# Exploring a nanobody interface by substitution

The target is putative acyl-coenzyme A thioesterase 13-like from Stichopus japonicus.

Target sequence: MLKLISVHPSKACYEFEIRQEFLTPYSQVQSGLLITVIDAVTFGAASTLFGAEVHGVSLEMSVKRLKDLPVGQKIYITAQATRASPKFFDCSAEFKDEDGILLARGDQMVYLLPPISSQTTKGTSGSILPSKL

Starting nanobody, numbered sequentially along the chain: QVQLQESGGGLVQAGGSLRLSCAASGSISSNDAMGWYRQAPGKQRELVAHSLSGGRTNYADSVKGRFTISRDNAKNTVYLQMNSLKPEDTAVYYCNAILLRGFRPPIFYWGQGTQVTVSS

A model of the two together, with the target as the first chain:
């Protein structure tokens, strides 16, 4: 499960624990889960920069697995987002064990979309969920 | 769905103090983040402080040592004690909640804002 443990502009840190049901028959964390987590935490980091939910399209995503992700141990994810241009931002997420050893890294490039009109009304509480294809 | 209601804004002289409150209603847990952003006229909204899981707190550098965030989980209420106020602190202060949803992007909720004006 993900726990949010720090929030800074364009940066968020999470605590994460791998559970047995996340594994393949070969005792490896499913790559689809890693990609899903990378997407969630990097959009979260970008949202801290804007002070609003980011609405965008992931143009490119990648994941590098460097070491096994241990079941039942705390994993720390540092997600960062950098504004590359008015319409693009680059995101990264680093997965480290309790000793600070890098286990995996994800990256994505996001194209920003206009806010959904119902989420842009002044003074209204709400969120803009990212669009994905 | 979460609704946030701020209170405690107003006019104060430089060097003075104010305490903001924000009460949350709806489905929010002690592990969800609650905090404050602010927006001065003509500027982008900026992070001020958050109360996070496990009693962790984060502050913007510009307010460290002057502002203190605290949270009463029984009341789902977050407080911002603002001391040694400066004219540069003049802004609309927005309560914010960040809700985690499993492996989906977090949802951000906002209050209506409360005006804080610091006169010299």
């Amino acid at each position: 499960m993900l726990k949010l443990i720090s929030v800074h502009p364009s940066k968020a840190c999470y605590e994460f624990e791998i559970r047995q049901e996340f594994l393949t028959p070969y005792s490896q964390v499913q790559s689809g889960l890693l990609i899903t987590v990378i997407d969630a935490v990097t959009f979260g980091a970008a949202s801290t920069l804007f002070g609003a939910e980011v609405h965008g399209v992931s143009l490119e995503m990648s994941v590098k697995r460097l070491k096994d992700l241990p079941v039942g141990q705390k994993i720390y994810i540092t997600a960062q987002a950098t504004r590359a241009s008015p319409k693009f931002f680059d995101c990264s997420a680093e997965f480290k064990d309790e000793d600070g050893i890098l286990l995996a890294r994800g990256d994505q490039m996001v194209y920003l979309l206009p806010p959904i009109s119902s989420q842009t009304t002044k003074g209204t509480s709400g969120s803009i969920l990212p669009s994905k294809l | 769905q979460v609704q946030l209601q701020e209170s405690g804004g107003g006019l104060v002289q430089a060097g003075g103090s104010l305490r903001l409150s924000c009460a949350a209603s709806g489905s929010i847990s002690s592990n969800d983040a609650m905090g404050w952003y602010r927006q001065a006229p003509g500027k982008q909204r900026e992070l001020v402080a958050h109360s996070l899981s496990g009693g962790r707190t984060n502050y913007a550098d510009s307010v460290k040592g002057r502002f203190t965030i605290s949270r009463d989980n029984a009341k789902n209420t977050v407080y911002l004690q603002m001391n040694s106020l400066k004219p540069e602190d003049t802004a609309v202060y927005y309560c914010n909640a960040i809700l985690l949803r499993g492996f989906r992007p977090p949802i951000f909720y906002w209050g209506q804002g409360t005006q804080v004006t610091v006169s010299s």

All structures and binding effects here come from a computer model and its scoring of the interface, not from measurement.

## 1. I107P

Problem: What happens when proline replaces I107 in the binder's CDR3 loop?

Solution: The modelled interaction gets far weaker, so the parent stays. I107 only grazes target E53 and L129, yet the mutant cannot be placed reliably on the target. Proline may restrict the backbone in a way this loop cannot accommodate.

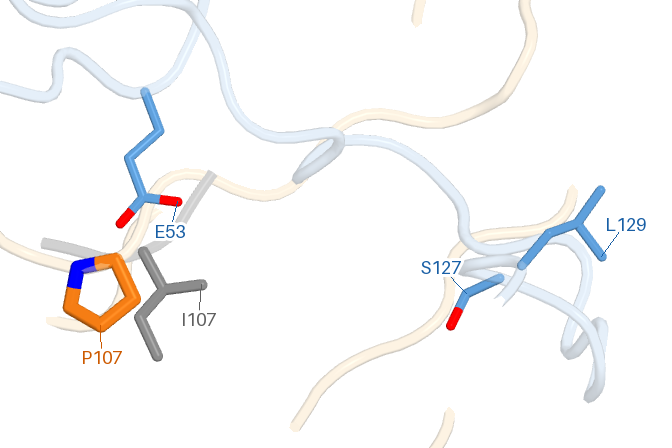
I107P near target E53, S127 and L129, with the old side chain gray, the new one orange and target residues blue. Only one of the repeated predictions is pictured each time, with dashes for its possible hydrogen bonds; the text goes by what most predictions agree on, which may be fewer bonds.

## 2. I107R

Problem: How does arginine fare at the same position?

Solution: I107R is expected to be a stronger binder and becomes the parent. R107 packs against target E53 and forms a salt bridge with it, so charge pairing probably explains the gain. Elsewhere, binder L100 trades target L4 for L2 and Y14.

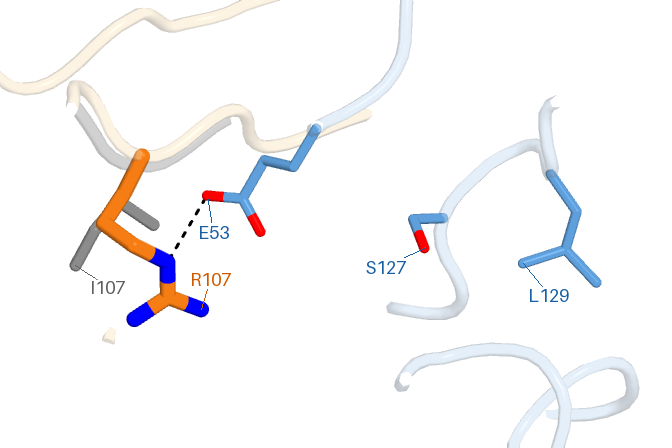
I107R beside target E53, S127 and L129.

## 3. L52Y

Problem: What does tyrosine do in place of the binder's CDR2 residue L52?

Solution: Predicted binding is about the same, and the parent is kept. Y52 preserves leucine's packing against target L4, I5 and S6 and adds a hydrogen bond to the V7 backbone. However, the pose shifts and some framework contacts disappear, perhaps cancelling any benefit.

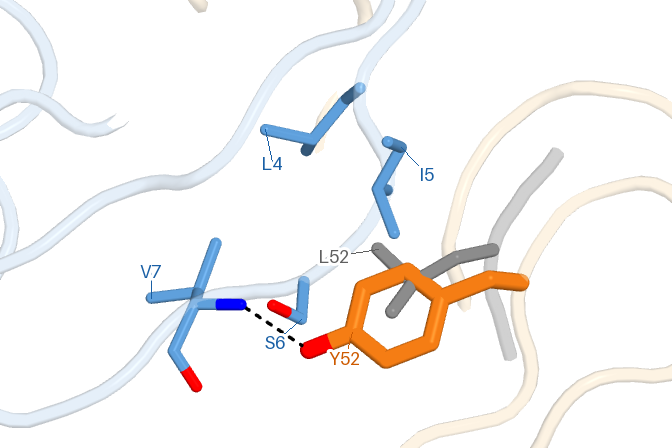
L52Y along target L4, I5, S6 and V7.

## 4. F103Q

Problem: What follows from exchanging the binder's aromatic F103, in CDR3, for polar glutamine?

Solution: The mutant is far inferior by the score and is discarded. F103 nestles among target L2, F16, F22, L33 and V37, whereas glutamine leaves the model without a dependable binding arrangement. The ring likely anchors the loop in this hydrophobic patch.

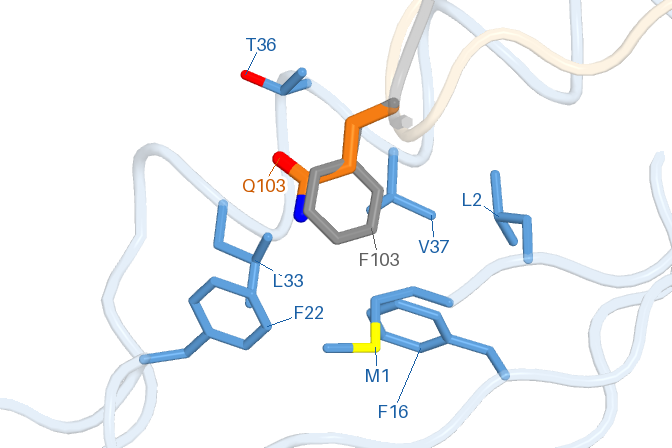
F103Q among target residues including L2, F16, F22, L33 and V37.

## 5. G102L

Problem: How does the binder respond when neighboring G102 becomes leucine?

Solution: A far weaker binder is expected, so glycine stays. G102 just brushes target L2, while L102 packs against target V37 in a shifted pose that loses contacts with target K3, S6 and H8. The loop may need glycine's small size or backbone freedom.

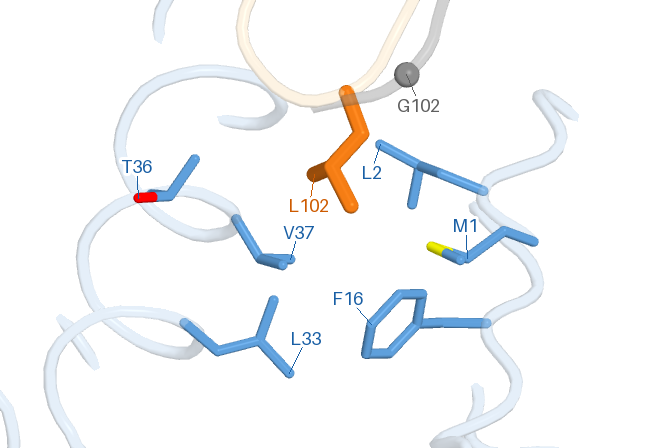
G102L with target residues including L2, T36 and V37.

## 6. L100N

Problem: What is the effect of asparagine at the binder's CDR3 position 100?

Solution: L100N weakens the modelled interaction and is dropped. Leucine rests against target L2, K3 and Y14, but asparagine only skims L2, L4 and Y14. A polar amide seems a poor match for this largely nonpolar surface.

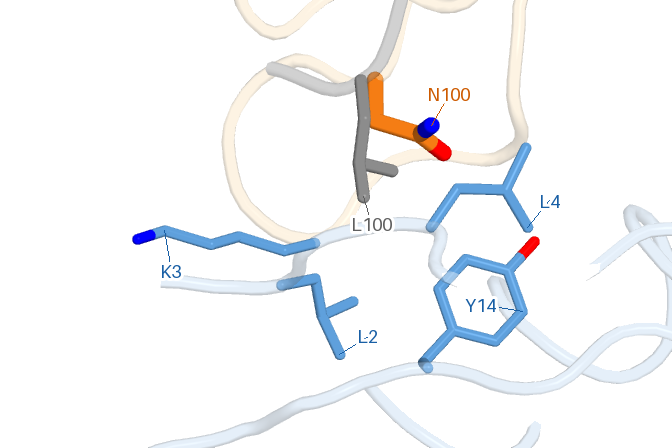
L100N near target L2, K3, L4 and Y14.

## 7. L52I

Problem: Does it matter if the binder's L52 in CDR2 becomes its isomer, isoleucine?

Solution: By the score, L52I is inferior, and leucine remains. I52 still meets target I5 and S6 but loses L4, and some framework packing goes too. Branching closer to the backbone may fit this target strand less well.

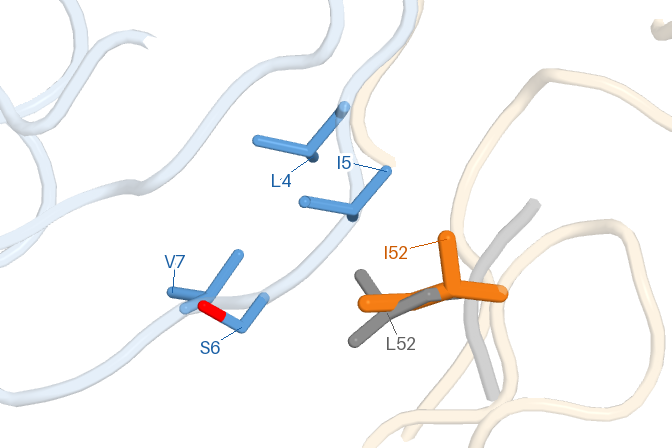
L52I beside target L4, I5, S6 and V7.

## 8. R104S

Problem: What if small, uncharged serine replaces R104 in the binder's CDR3?

Solution: The modelled interaction is essentially unchanged, and the parent stands. Either residue makes only glancing contact with target A40, suggesting that this side chain contributes little to the interface.

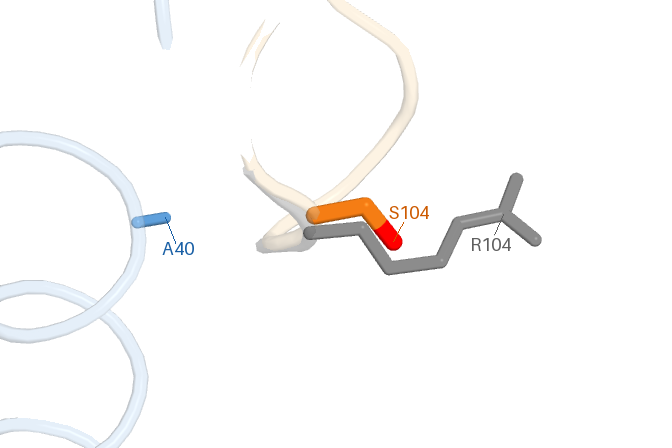
R104S near target A40.

## 9. F108W

Problem: How does tryptophan compare with phenylalanine at the binder's CDR3 position 108?

Solution: The modelled interaction gets stronger, making I107R/F108W the parent. W108 retains packing against target S47 and T48, adds G51 and A52, and hydrogen-bonds to S47. It gives up the packing and backbone hydrogen bond that F108 makes with target E53. The larger ring and its NH group plausibly suit this spot, although the pose also shifts and other contacts change.

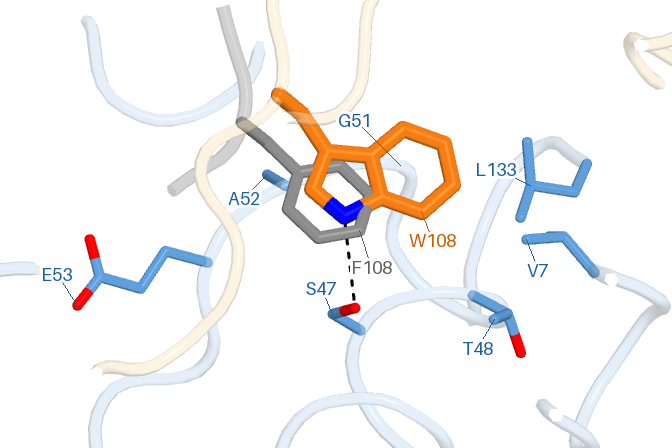
F108W with target residues including S47, T48, G51, A52 and E53.

## 10. P105L

Problem: What comes of replacing the binder's P105, in CDR3, with leucine?

Solution: The mutant is level with the parent by the score and is not adopted. Proline scarcely reaches target E53, while leucine packs against both E53 and F43. Binder L100 loses target L4, which may offset that added packing.

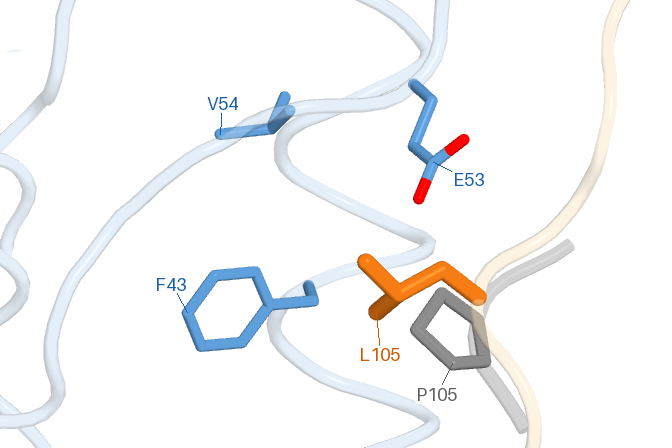
P105L near target F43, E53 and V54.

## 11. L52V

Problem: How does the smaller valine perform at the binder's CDR2 position 52?

Solution: L52V is expected to be a weaker binder and is set aside. Of leucine's target partners L4, I5 and S6, valine keeps only I5. Hydrogen bonds from binder W108 and W110 to target S47 and G51 also vanish, though one to target E53 appears. As with isoleucine, poorer coverage of the strand is a likely cause.

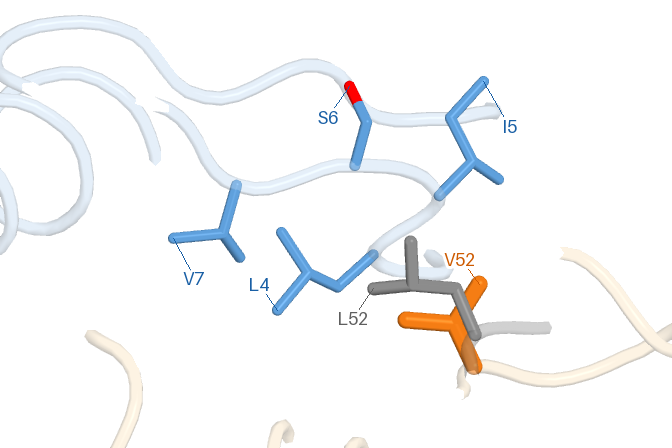
L52V alongside target L4, I5, S6 and V7.

## 12. R56N

Problem: What happens when neutral asparagine replaces R56 in the binder's CDR2?

Solution: Predicted binding holds steady, and the parent is retained. Both residues pack against target I5, but only arginine forms a salt bridge with target E15. That bridge appears dispensable.

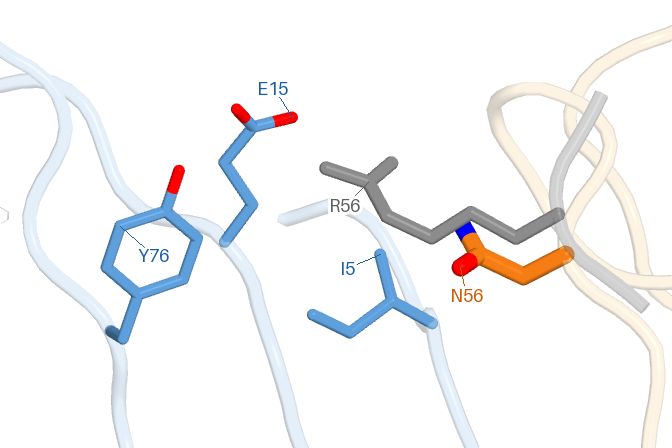
R56N near target I5, E15 and Y76.

## 13. P106L

Problem: What does leucine do in place of the binder's CDR3 residue P106?

Solution: This mutant is superior by the score, so the parent becomes P106L/I107R/F108W. Proline contacts target G44, and leucine reaches both G44 and L4 as the pose shifts. It probably fills nonpolar space between the target's helix and strand.

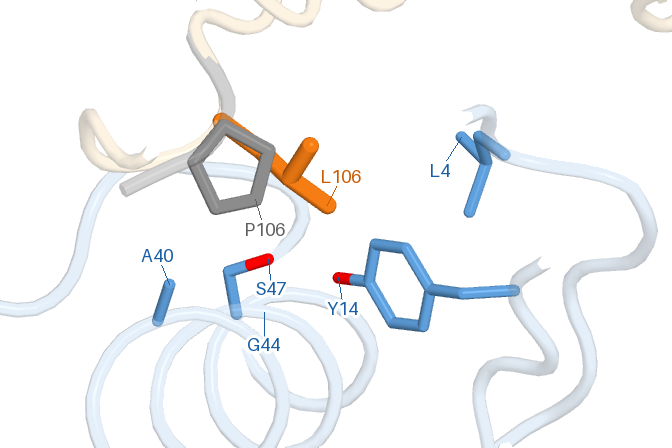
P106L among target L4, Y14, A40, G44 and S47.

## 14. N58L

Problem: How does swapping the binder's polar N58 for leucine affect CDR2 at the interface?

Solution: Computed binding is much the same, so N58 stays. Leucine keeps the packing against target H8 but cannot hydrogen-bond to the V7 backbone through its side chain. Asparagine's bond there seems to offer little net advantage.

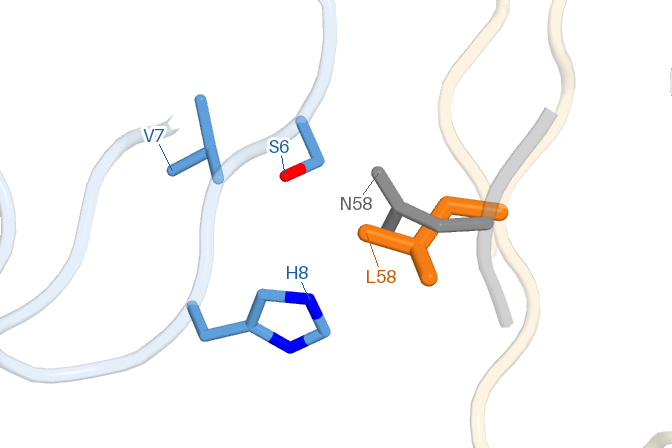
N58L beside target S6, V7 and H8.

## 15. L52F

Problem: What about phenylalanine at the binder's CDR2 position 52?

Solution: L52F roughly ties with the parent by the score and is not carried forward. The ring keeps target L4, I5 and S6 and adds V7, but the pose shifts and binder H50, S53 and N58 lose contacts. As with tyrosine, gains and losses may balance.

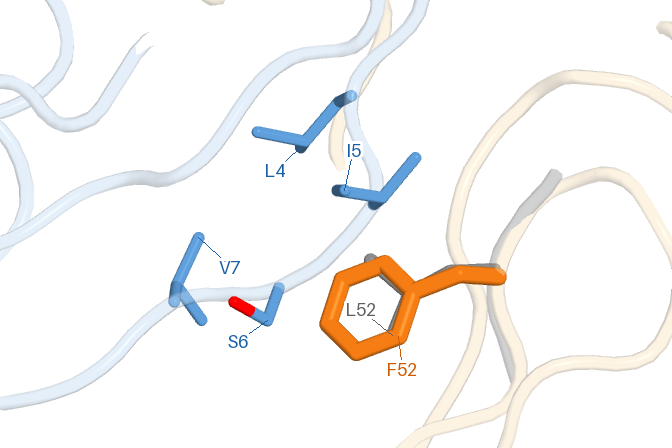
L52F along target L4, I5, S6 and V7.

## 16. H50L

Problem: What results when the binder's H50, in CDR2, becomes leucine?

Solution: The modelled interaction is comparable, leaving the parent in place. Both side chains lie against target V7, so histidine's polar ring appears unnecessary for this contact.

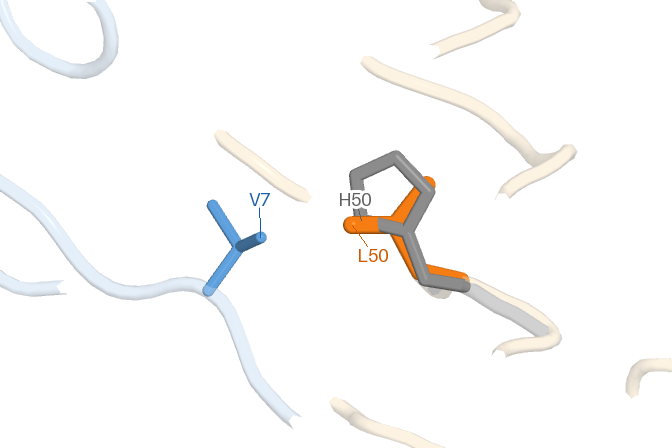
H50L next to target V7.

## 17. L106K

Problem: How does positively charged lysine fare at the binder's CDR3 position 106?

Solution: L106K is expected to be a weaker binder, and leucine is kept. Lysine still packs against target G44 and adds hydrogen bonds to Y14 and the G44 backbone, but it loses L4. Those bonds may not repay the cost of partly burying a charge.

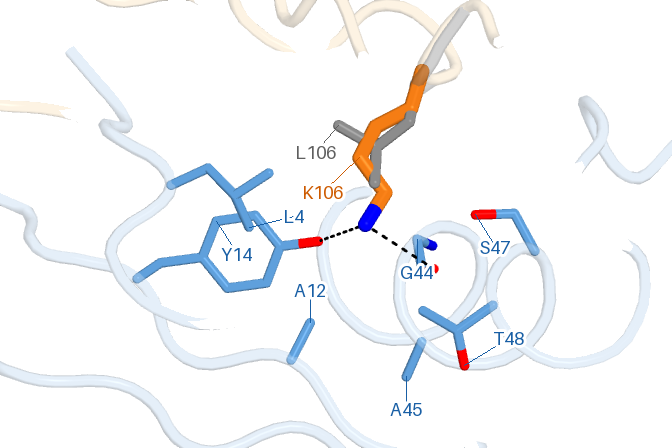
L106K with target residues including L4, Y14 and G44.

## The resulting design and its lessons

The best design is P106L/I107R/F108W, which has a confidently modelled interface and is predicted to bind far more strongly than the starting nanobody.

Final sequence: QVQLQESGGGLVQAGGSLRLSCAASGSISSNDAMGWYRQAPGKQRELVAHSLSGGRTNYADSVKGRFTISRDNAKNTVYLQMNSLKPEDTAVYYCNAILLRGFRPLRWYWGQGTQVTVSS

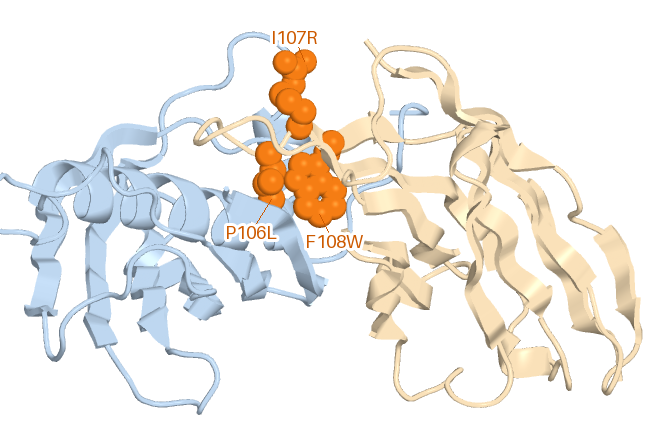
The whole final complex, with the target pale blue, the binder pale orange and the P106L/I107R/F108W side chains as orange spheres.

The predictions favor a CDR3 with a hydrophobic center. Binder F103 sits in the patch around target L2, F16, L33 and V37, binder L100 covers target L2 through L4 and Y14, and binder L106 spans target L4 and G44. Beside these, they favor arginine at 107 to pair with target E53, and tryptophan at 108 to pack around and hydrogen-bond to target S47.

In CDR2, binder position 52 does best with a side chain that reaches target L4 as well as I5 and S6, as leucine, phenylalanine and tyrosine do. Binder positions 50, 56 and 58, like 104 and 105 in CDR3, tolerate the one substitution tried at each.

The binder residues that the predictions advise avoiding are isoleucine or valine at 52, polar or charged replacements at 100, 103 and 106, leucine's bulk at 102, and proline at 107.